Nanobody variants against a tRNA-specific adenosine deaminase

The target was a tRNA-specific adenosine deaminase from Methanomicrobia, and the sequence used may represent one domain of it.

Target sequence: MDRFMKSAIEEATKGLSEGGIPIGSVLVKESRIIGKGHNQRIQKSDPMAHAEIDCLRNAGRIGSYKDTVLYSTLMPCYLCAGAVVQFGIKKVVVGESRTFEGALQ

Starting nanobody (VHH): QVQLVESGGGLVQAGGSLRLSCAASGSIGYTLAMGWYRQAPGKQRELVATIFRSGTLVYADSVKGRFTISRDNAKNTVYLQMNSLKPEDTAVYYCRHISVPRDDIYDYWGQGTQVTVSS

The predicted pose of the binder on its target:
């Protein structure tokens, strides 16, 4: 029962109500949510509009992402993993994995 | 390639009940969510209920306490039990299936089943 993962699920639910794909993300720094987002690929007709990307855009220019934690309701894809590495995001917490039992992502 | 077959719609008097079913078949990968949307004439399609793989349930405020979503994983089927129906519930109800087998997301919709609630 992680309150930040609950907030990411709330973003996923918002996307769901818009007719989109229910994947949500929040970015946390110093125990505060500083960005939120959800998958907008359908809403914006944009293959790049992943939840994590939307979240980072909404967080904006915060100086450094180094001491942040990204929460996502589903394991990030290669595109989003690249953003995590490029920005030096400290940690990613995942609600659901695409691979189950015995596999590493 | 997932195919969705909806059933259980029809005409019912206000206060009555209906049970919708949606059976999924084909190459069903990792299922993220299954659920129901509805669209009344002249209105946009709206979420009714969704059940996530985790078991998390989401309901529209307008149906909370009256509708119950459930699933039978062995049959790849999702159900919507609709109780205490109101004329405002009249709409075409669509089943939706969202799967994420790899790094891509597949979004499938049924053809819709009409629900009509007479006063």
């Amino acid at each position: 029962m992680d309150r930040f993962m609950k907030s990411a699920i709330e973003e996923a639910t918002k996307g769901l109500s818009e007719g989109g794909i229910p994947i949500g993300s929040v970015l946390v720094k110093e125990s505060r949510i500083i960005g939120k987002g959800h998958n907008q690929r359908i809403q914006k007709s944009d293959p790049m509009a992943h939840a994590e990307i939307d979240c980072l855009r909404n967080a904006g220019r915060i100086g450094s992402y180094k001491d942040t934690v990204l929460y996502s309701t589903l394991m990030p894809c290669y595109l989003c993993a690249g953003a995590v590495v490029q920005f030096g995001i400290k940690k990613v917490v995942v609600g659901e994995s695409r691979t189950f039992e015995g596999a590493l992502q | 390639q997932v195919q969705l077959v909806e059933s259980g719609g029809g005409l019912v008097q206000a206060g009555g009940s209906l049970r919708l079913s949606c059976a999924a078949s084909g190459s069903i990968g990792y299922t993220l969510a299954m659920g129901w949307y509805r669209q009344a004439p002249g209105k946009q399609r709206e979420l009714v209920a969704t059940i996530f793989r985790s078991g998390t349930l989401v309901y529209a405020d307008s149906v909370k306490g009256r509708f119950t979503i459930s699933r039978d994983n062995a049959k790849n089927t999702v159900y919507l039990q609709m109780n205490s129906l109101k004329p405002e519930d009249t709409a075409v109800y669509y089943c939706r299936h969202i799967s994420v087998p790899r790094d891509d997301i597949y979004d499938y919709w049924g053809q819709g089943t009409q629900v009509t609630v007479s006063s």

The site on the target combined helical residues I9, T13, L16, S17, R41 and I42 with loop residues G19, G20, I21, P22, I23, L74, P76, C77, E96, T99, A103 and L104. Numbering is sequential along each chain and follows no antibody scheme. All structures and binding outcomes here were computer predictions, and none was measured. Every swap was made in the nanobody, and each variant was built on and compared with the reference, the best design up to that point.

(1) The first variant combined F52M in CDR2 with R102W and D103E in CDR3. F52 had rested against target L16 and P22, D103 had touched target Y78, and R102 had no lasting partner. Predicted affinity was essentially unchanged. In a shifted pose, M52 kept only P22, neither W102 nor E103 engaged the target, and binder Y30 moved from target S97 and R98 to L74. The contacts that were lost appeared dispensable or replaceable.

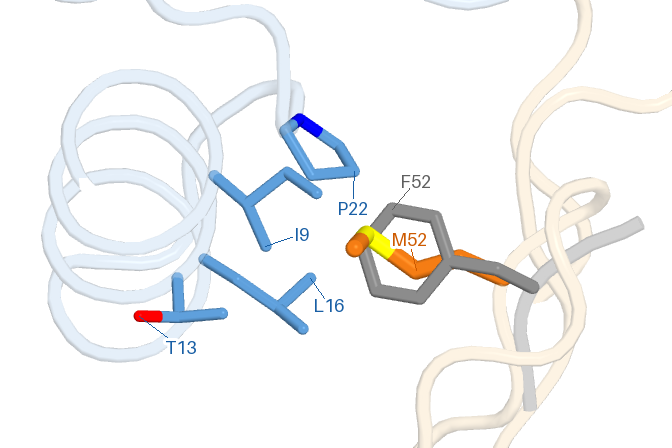
F52M beside target I9, T13, L16 and P22, with the old side chain in gray, the new one in orange and target residues in blue. In every panel, a dashed line is a polar contact in that particular model; the text goes by what most predictions agree on, which may be fewer bonds.

(2) Y30F in CDR1 was paired with F52R. Y30 had hydrogen-bonded to the backbone of target S97 and leaned on R98, while F52 covered target L16 and P22. The variant ranked lower, and its placement was too uncertain to assign contacts. A charged arginine probably suited that nonpolar patch poorly, although the loss of the tyrosine hydroxyl may also have mattered.

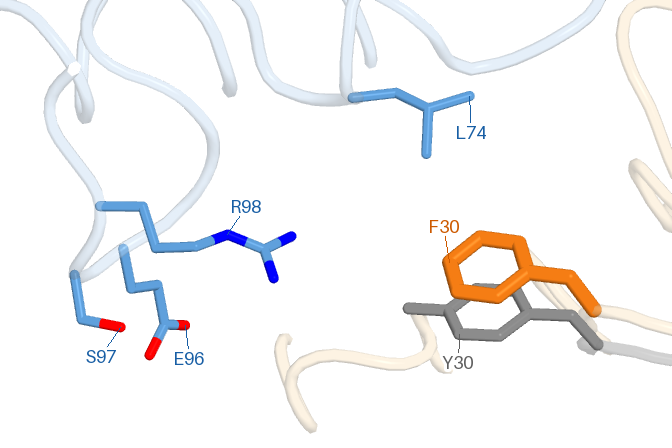
Y30F with target L74, E96, S97 and R98.

(3) F52L replaced the same ring over target L16 and P22, and Y106F altered a CDR3 residue with no stable contact. The ranking held level. L52 retained P22, F106 remained unengaged, and binder Y30 lost its bond to target S97. A smaller hydrophobic side chain seemed sufficient at position 52.

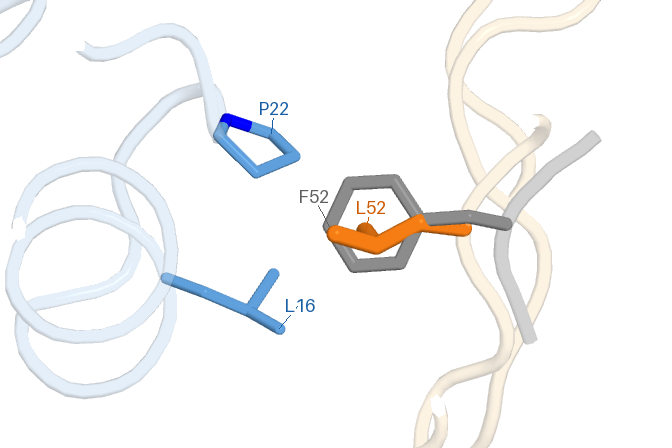
F52L with target L16 and P22.

(4) L32W in CDR1, with D103Y and D107F in CDR3, introduced aromatic rings. L32 had lain against target P22 and I23, D103 against Y78, and D107 at the edge of I42. Predicted affinity fell. No reliable binding arrangement emerged; tryptophan may have crowded the target loop, but the swaps could not be judged separately.

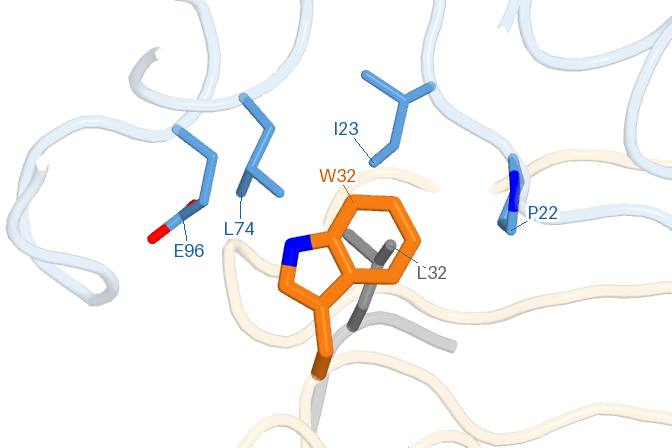
L32W with target P22, I23, L74 and E96.

(5) V100N and D107I changed a CDR3 valine that contacted target L74 and an aspartate that grazed target I42. This design ranked below the reference. The model could not place it with confidence, so contacts offered no explanation, and either swap could have been responsible.

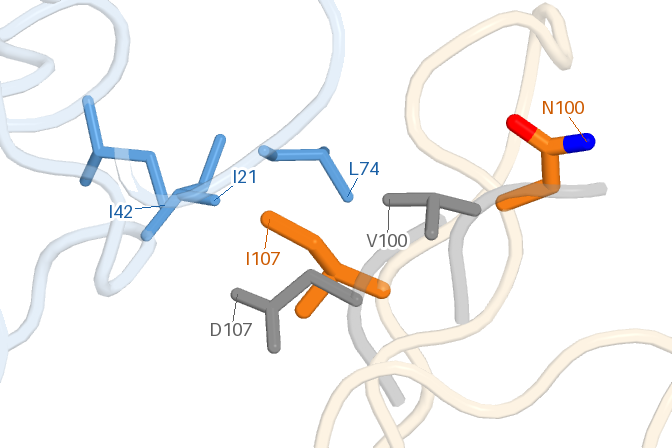
D107I and V100N with target I21, I42 and L74.

(6) R96S and D103N each removed a charge from CDR3. R96 had donated hydrogen bonds to the backbone of target G19 and G20, and D103 had met target Y78. The result was a fall in predicted affinity, with no dependable pose. Serine was probably too short to reach the glycine loop as arginine had, though D103N may have contributed.

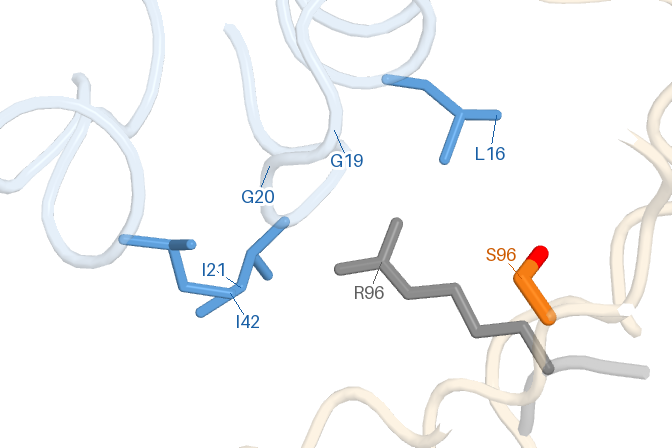
R96S with target L16, G19, G20, I21 and I42.

(7) T50G, made alone, removed a CDR2 side chain that had pressed on target L16. Predicted affinity rose, and this variant became the reference. G50 only skimmed L16, but binder F52 now reached target A12 and T13. Binder V58 lost L16, and the salt bridge from binder D104 to target R41 disappeared. Removing the branched threonine probably let the target helix settle more favorably against CDR2.

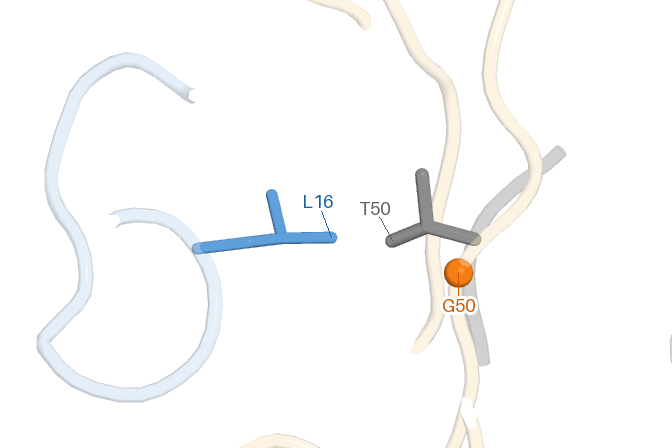
T50G with target L16.

(8) G50T restored threonine where glycine skimmed target L16. It came with S54L, at a CDR2 position without a regular partner, and I98G, at a CDR3 residue resting on target P22. The variant ranked far lower and could not be docked convincingly. It reversed the preceding gain and stripped a hydrophobic side chain from the center of the interface, both plausible costs; the effect of S54L was unknown.

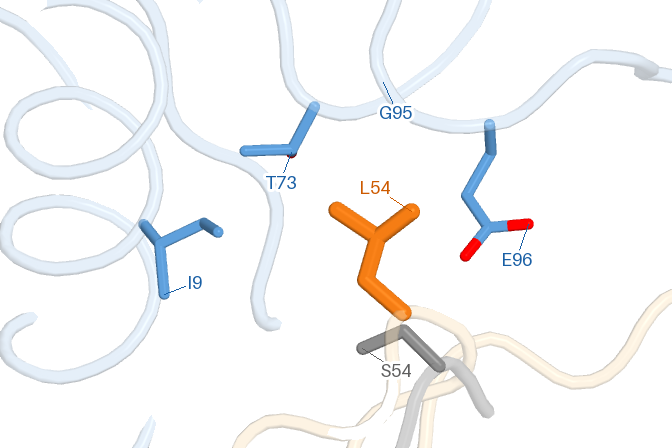
S54L with target I9, T73, G95 and E96.

(9) Y30F, T56A and I98K altered one residue in each CDR. Y30 had brushed target L74 and E96, T56 had brushed I9, and I98 had sat on P22. Predicted affinity dropped steeply. No trustworthy pose was available, but burying a lysine charge against the proline was a likely penalty, alongside any from the other swaps.

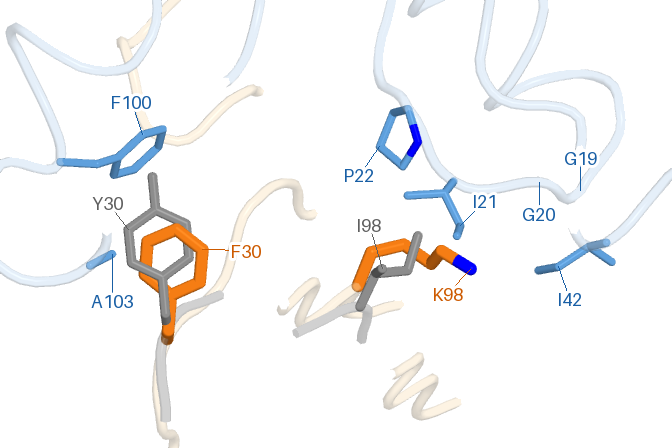
I98K and Y30F with target G19, G20, I21, P22, I42, F100 and A103.

(10) Y30V replaced the tyrosine lightly touching target L74 and E96, and V100T made the valine against L74 more polar. There was no appreciable change in rank. V30 had no persistent contact, and T100 kept only a faint one with L74. Neither the ring at 30 nor a fully nonpolar residue at 100 seemed essential.

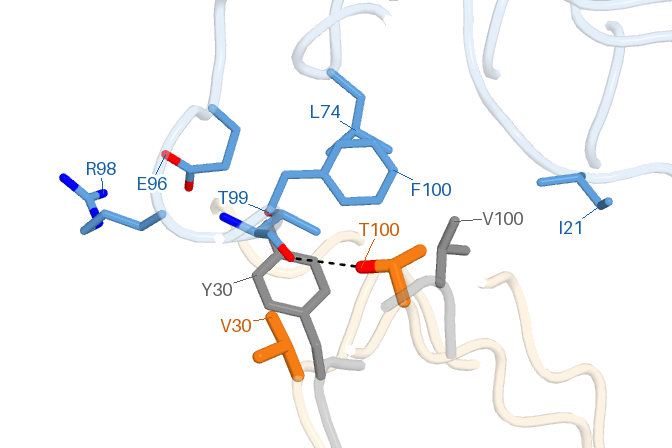
Y30V and V100T with target I21, L74, E96, R98, T99 and F100.

(11) L32I and I98F changed residues that shared target P22, with L32 also contacting I23. The pair ranked higher and was carried forward. I32 lay against target I23 and L74, while F98 spread across L16, G20, I21 and P22. The salt bridge from binder D104 to target R41 returned, although binder R96 lost its bond to G20 and binder V100 lost its hold on L74. A broad ring plausibly covered this nonpolar loop better than isoleucine, but L32I could have shared in the gain.

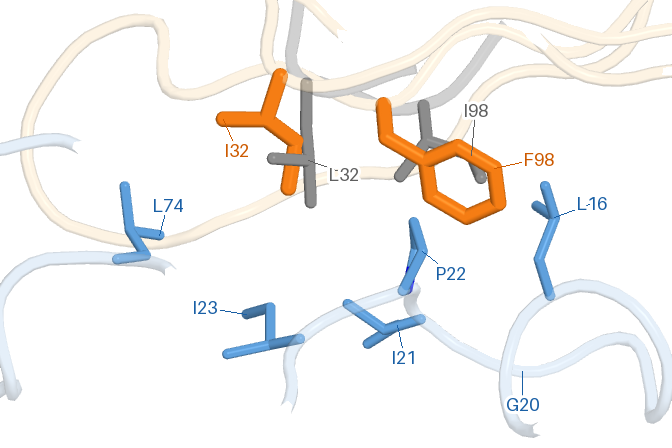
I98F and L32I with target L16, G20, I21, P22, I23 and L74.

(12) I32H replaced the isoleucine against target I23 and L74, and T56I replaced the CDR2 threonine at the fringe of target I9. Predicted affinity rose, and both swaps entered the reference. H32 contacted P22 and L74 and hydrogen-bonded to the P22 backbone. I56 reached target M1 and I9, while binder F52 lost L16. Histidine could supply both a flat surface and a donor for the loop carbonyl, and isoleucine suited the nonpolar helix face, so either may have helped.

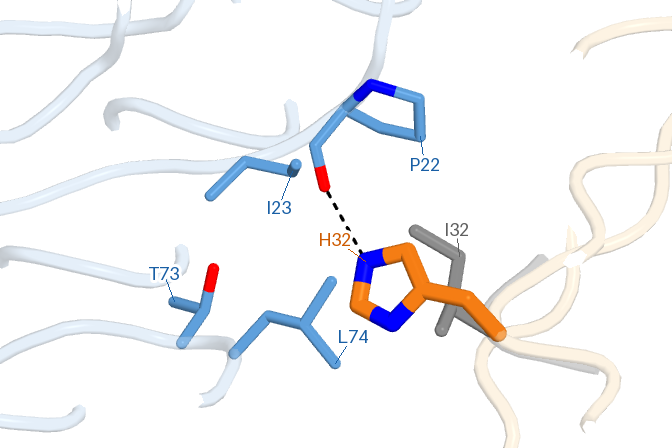
I32H with target P22, I23, T73 and L74.

(13) M34R in CDR1 and Y106F in CDR3 changed residues that made no sustained contact with the target. Predicted affinity stayed about where it was. Neither new side chain found a partner, which probably accounted for the lack of effect.

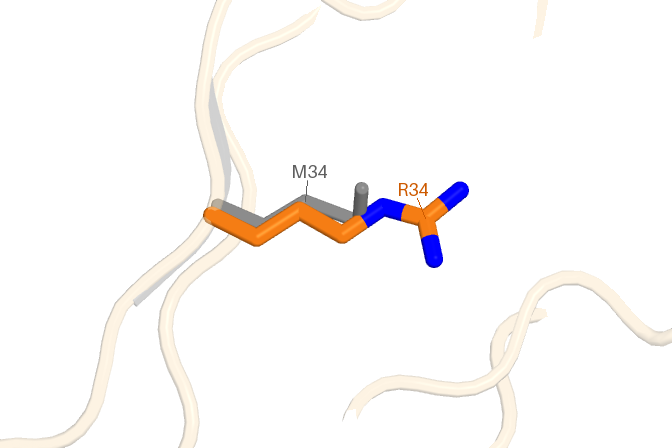
M34R, with no target residue near enough to be drawn.

(14) I105D alone put a carboxylate in place of a CDR3 isoleucine lying on target I21 and I23. It ranked lower than the reference. D105 disengaged and the nanobody shifted, with binder V58 regaining target L16 and binder I56 leaving M1. The two target isoleucines offered nothing to offset the cost of burying a charge, the likely reason for the decline.

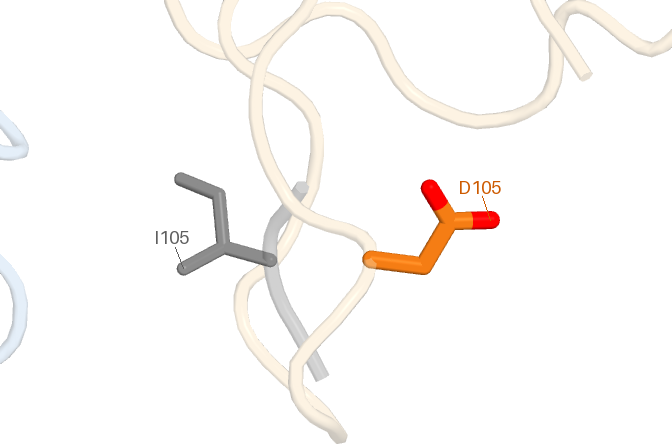
I105D, with the old binder laid onto the new pose and no target residue near enough to be drawn.

(15) F52T and F98M removed the rings that contacted target A12 and P22, and target L16, I21 and P22, respectively. A large fall in predicted affinity followed. The pose moved: T52 kept P22, but M98 reached only G20 and I21. Binder H32, A33 and V100 picked up contacts with target I21 or P22, yet the hydrogen bonds from H32 to P22 and from binder Y30 to target E96 were lost. Reduced hydrophobic coverage from both swaps probably loosened the fit around the loop.

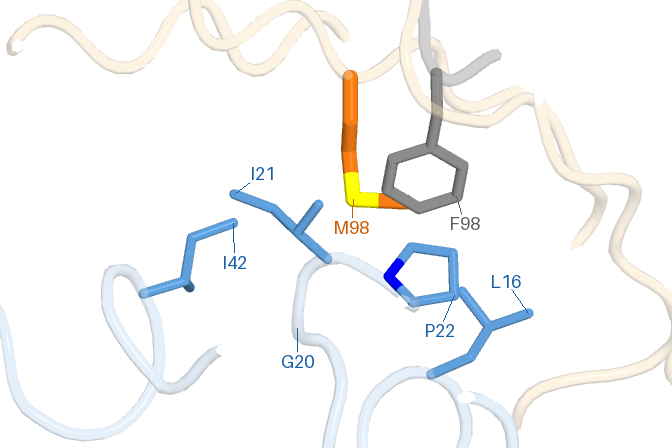
F98M with target L16, G20, I21, P22 and I42.

(16) V100W and I105F enlarged a valine just touching target L74 and the isoleucine on target I21 and I23. The design ranked far below the reference. W100 settled against L74, F105 kept I21 but not I23, and binder H32 gained a hydrogen bond to target E96. These contacts did not explain so large a loss, although the added bulk may have strained CDR3.

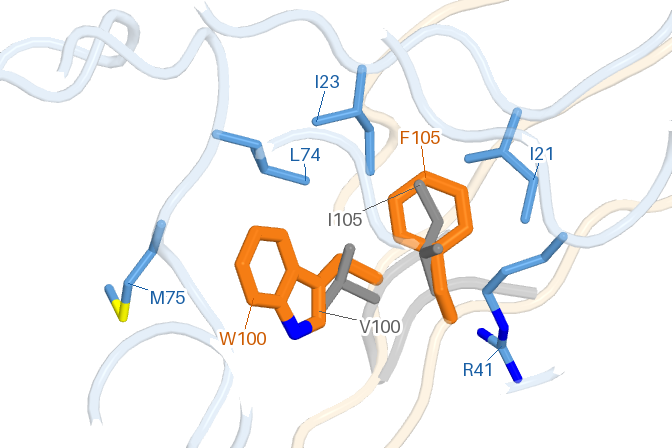
I105F and V100W with target I21, I23, R41, L74 and M75.

(17) F98L replaced the ring spanning target L16, I21 and P22, and D107S shortened the residue grazing target I42. Predicted affinity fell sharply. In the altered pose, L98 retained only I21, S107 made no steady contact, and binder H32 and Y30 again lost their hydrogen bonds. New contacts, including a salt bridge from binder D103 to target R41, did not compensate. The resemblance to variant 15 suggested that the ring at 98 helped hold the pose, though neither variant isolated it.

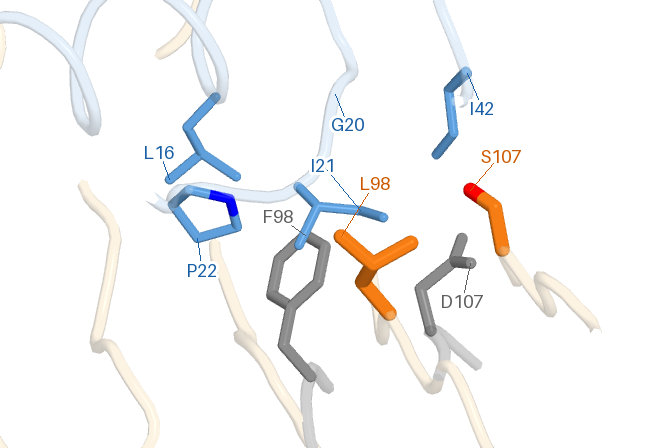
F98L and D107S with target L16, G20, I21, P22 and I42.

(18) F52L, V100N and Y106F were combined. F52 had contacted target A12 and P22, V100 had made slight contact with L74, and Y106 had no consistent partner. The variant ranked higher and replaced the reference. The nanobody repositioned, with L52 on P22, N100 free of the target, and F106 now against I21, R41 and I42. Binder H32 added target I21 and I23, and binder A33 added P22. The Y30 bond to target E96, the I56 contact with M1 and the D104 salt bridge with R41 were lost. Each swap had appeared earlier in a variant that brought no gain, so the benefit probably depended on their combination or on the intervening changes.

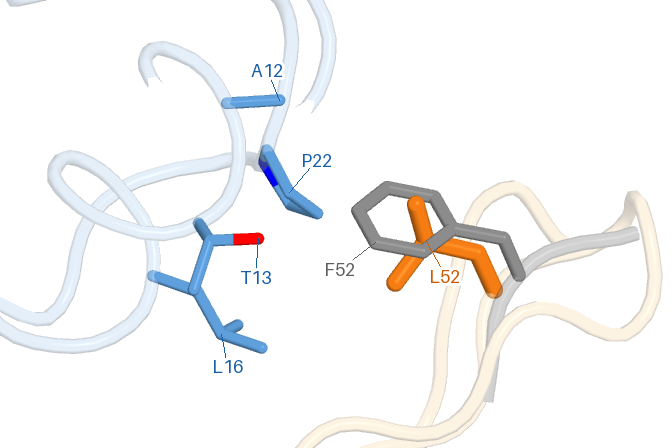
F52L with target A12, T13, L16 and P22.

(19) L52T and D107S shortened side chains that rested on target P22 and I42, respectively. Predicted affinity fell. Both contacts became marginal, and binder R102 lost target C77. The smaller residues probably left these nonpolar surfaces less well covered, though their separate costs were unresolved.

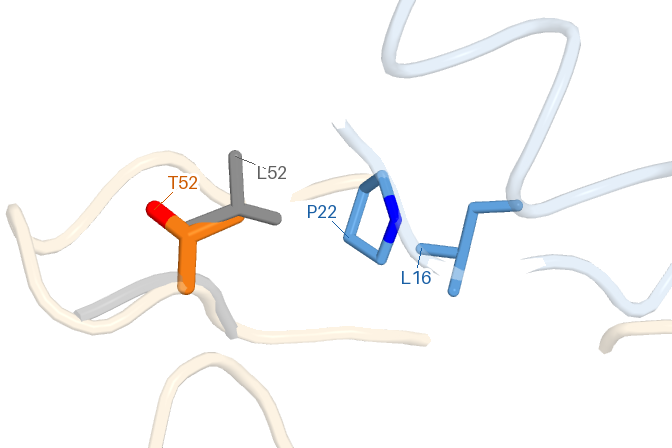
L52T with target L16 and P22.

Variant 18 was the best design overall. It carried L32H, T50G, F52L, T56I, I98F, V100N and Y106F, ranked far higher than the starting nanobody, and had a confidently predicted interface.

Final sequence: QVQLVESGGGLVQAGGSLRLSCAASGSIGYTHAMGWYRQAPGKQRELVAGILRSGILVYADSVKGRFTISRDNAKNTVYLQMNSLKPEDTAVYYCRHFSNPRDDIFDYWGQGTQVTVSS

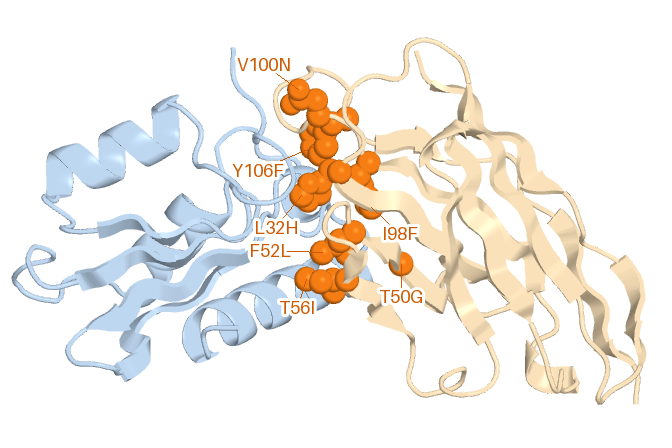
The whole final complex, with the target in pale blue, the binder in pale orange and side chains that differ from the start as orange spheres.

The predictions favored close, largely nonpolar coverage of the target loop from G19 to I23, supported by hydrogen bonds to its backbone. At the center, they favored an aromatic ring at binder 98, spanning target L16 to P22, and histidine at binder 32, which combined packing with a bond to P22. Binder R96 bonded to target G19, and framework Y37 to target L16. Along the helix, the preferred arrangement was glycine at binder 50, the only gain traced to a single swap, with hydrophobic L47, I56 and V58 covering target I9, T13, L16 and S17. Binder 52 accepted phenylalanine, methionine or leucine against target P22. On the other flank, binder F106 and D107 met target I42, binder P101 lay on target I21, I23 and L74 and bonded through its backbone to R41, and binder R102 reached target C77 and A103.

The predictions disfavored aspartate at binder 105. With less certainty, because the swaps came in groups, they also disfavored arginine or threonine at 52, smaller or charged residues in place of the ring at 98, serine at 96, tryptophan at 32 or 100, and replacement of D107. The salt bridge to target R41 and the hydrogen bonds of binder Y30 were dispensable, and extra contacts alone did not ensure higher predicted affinity.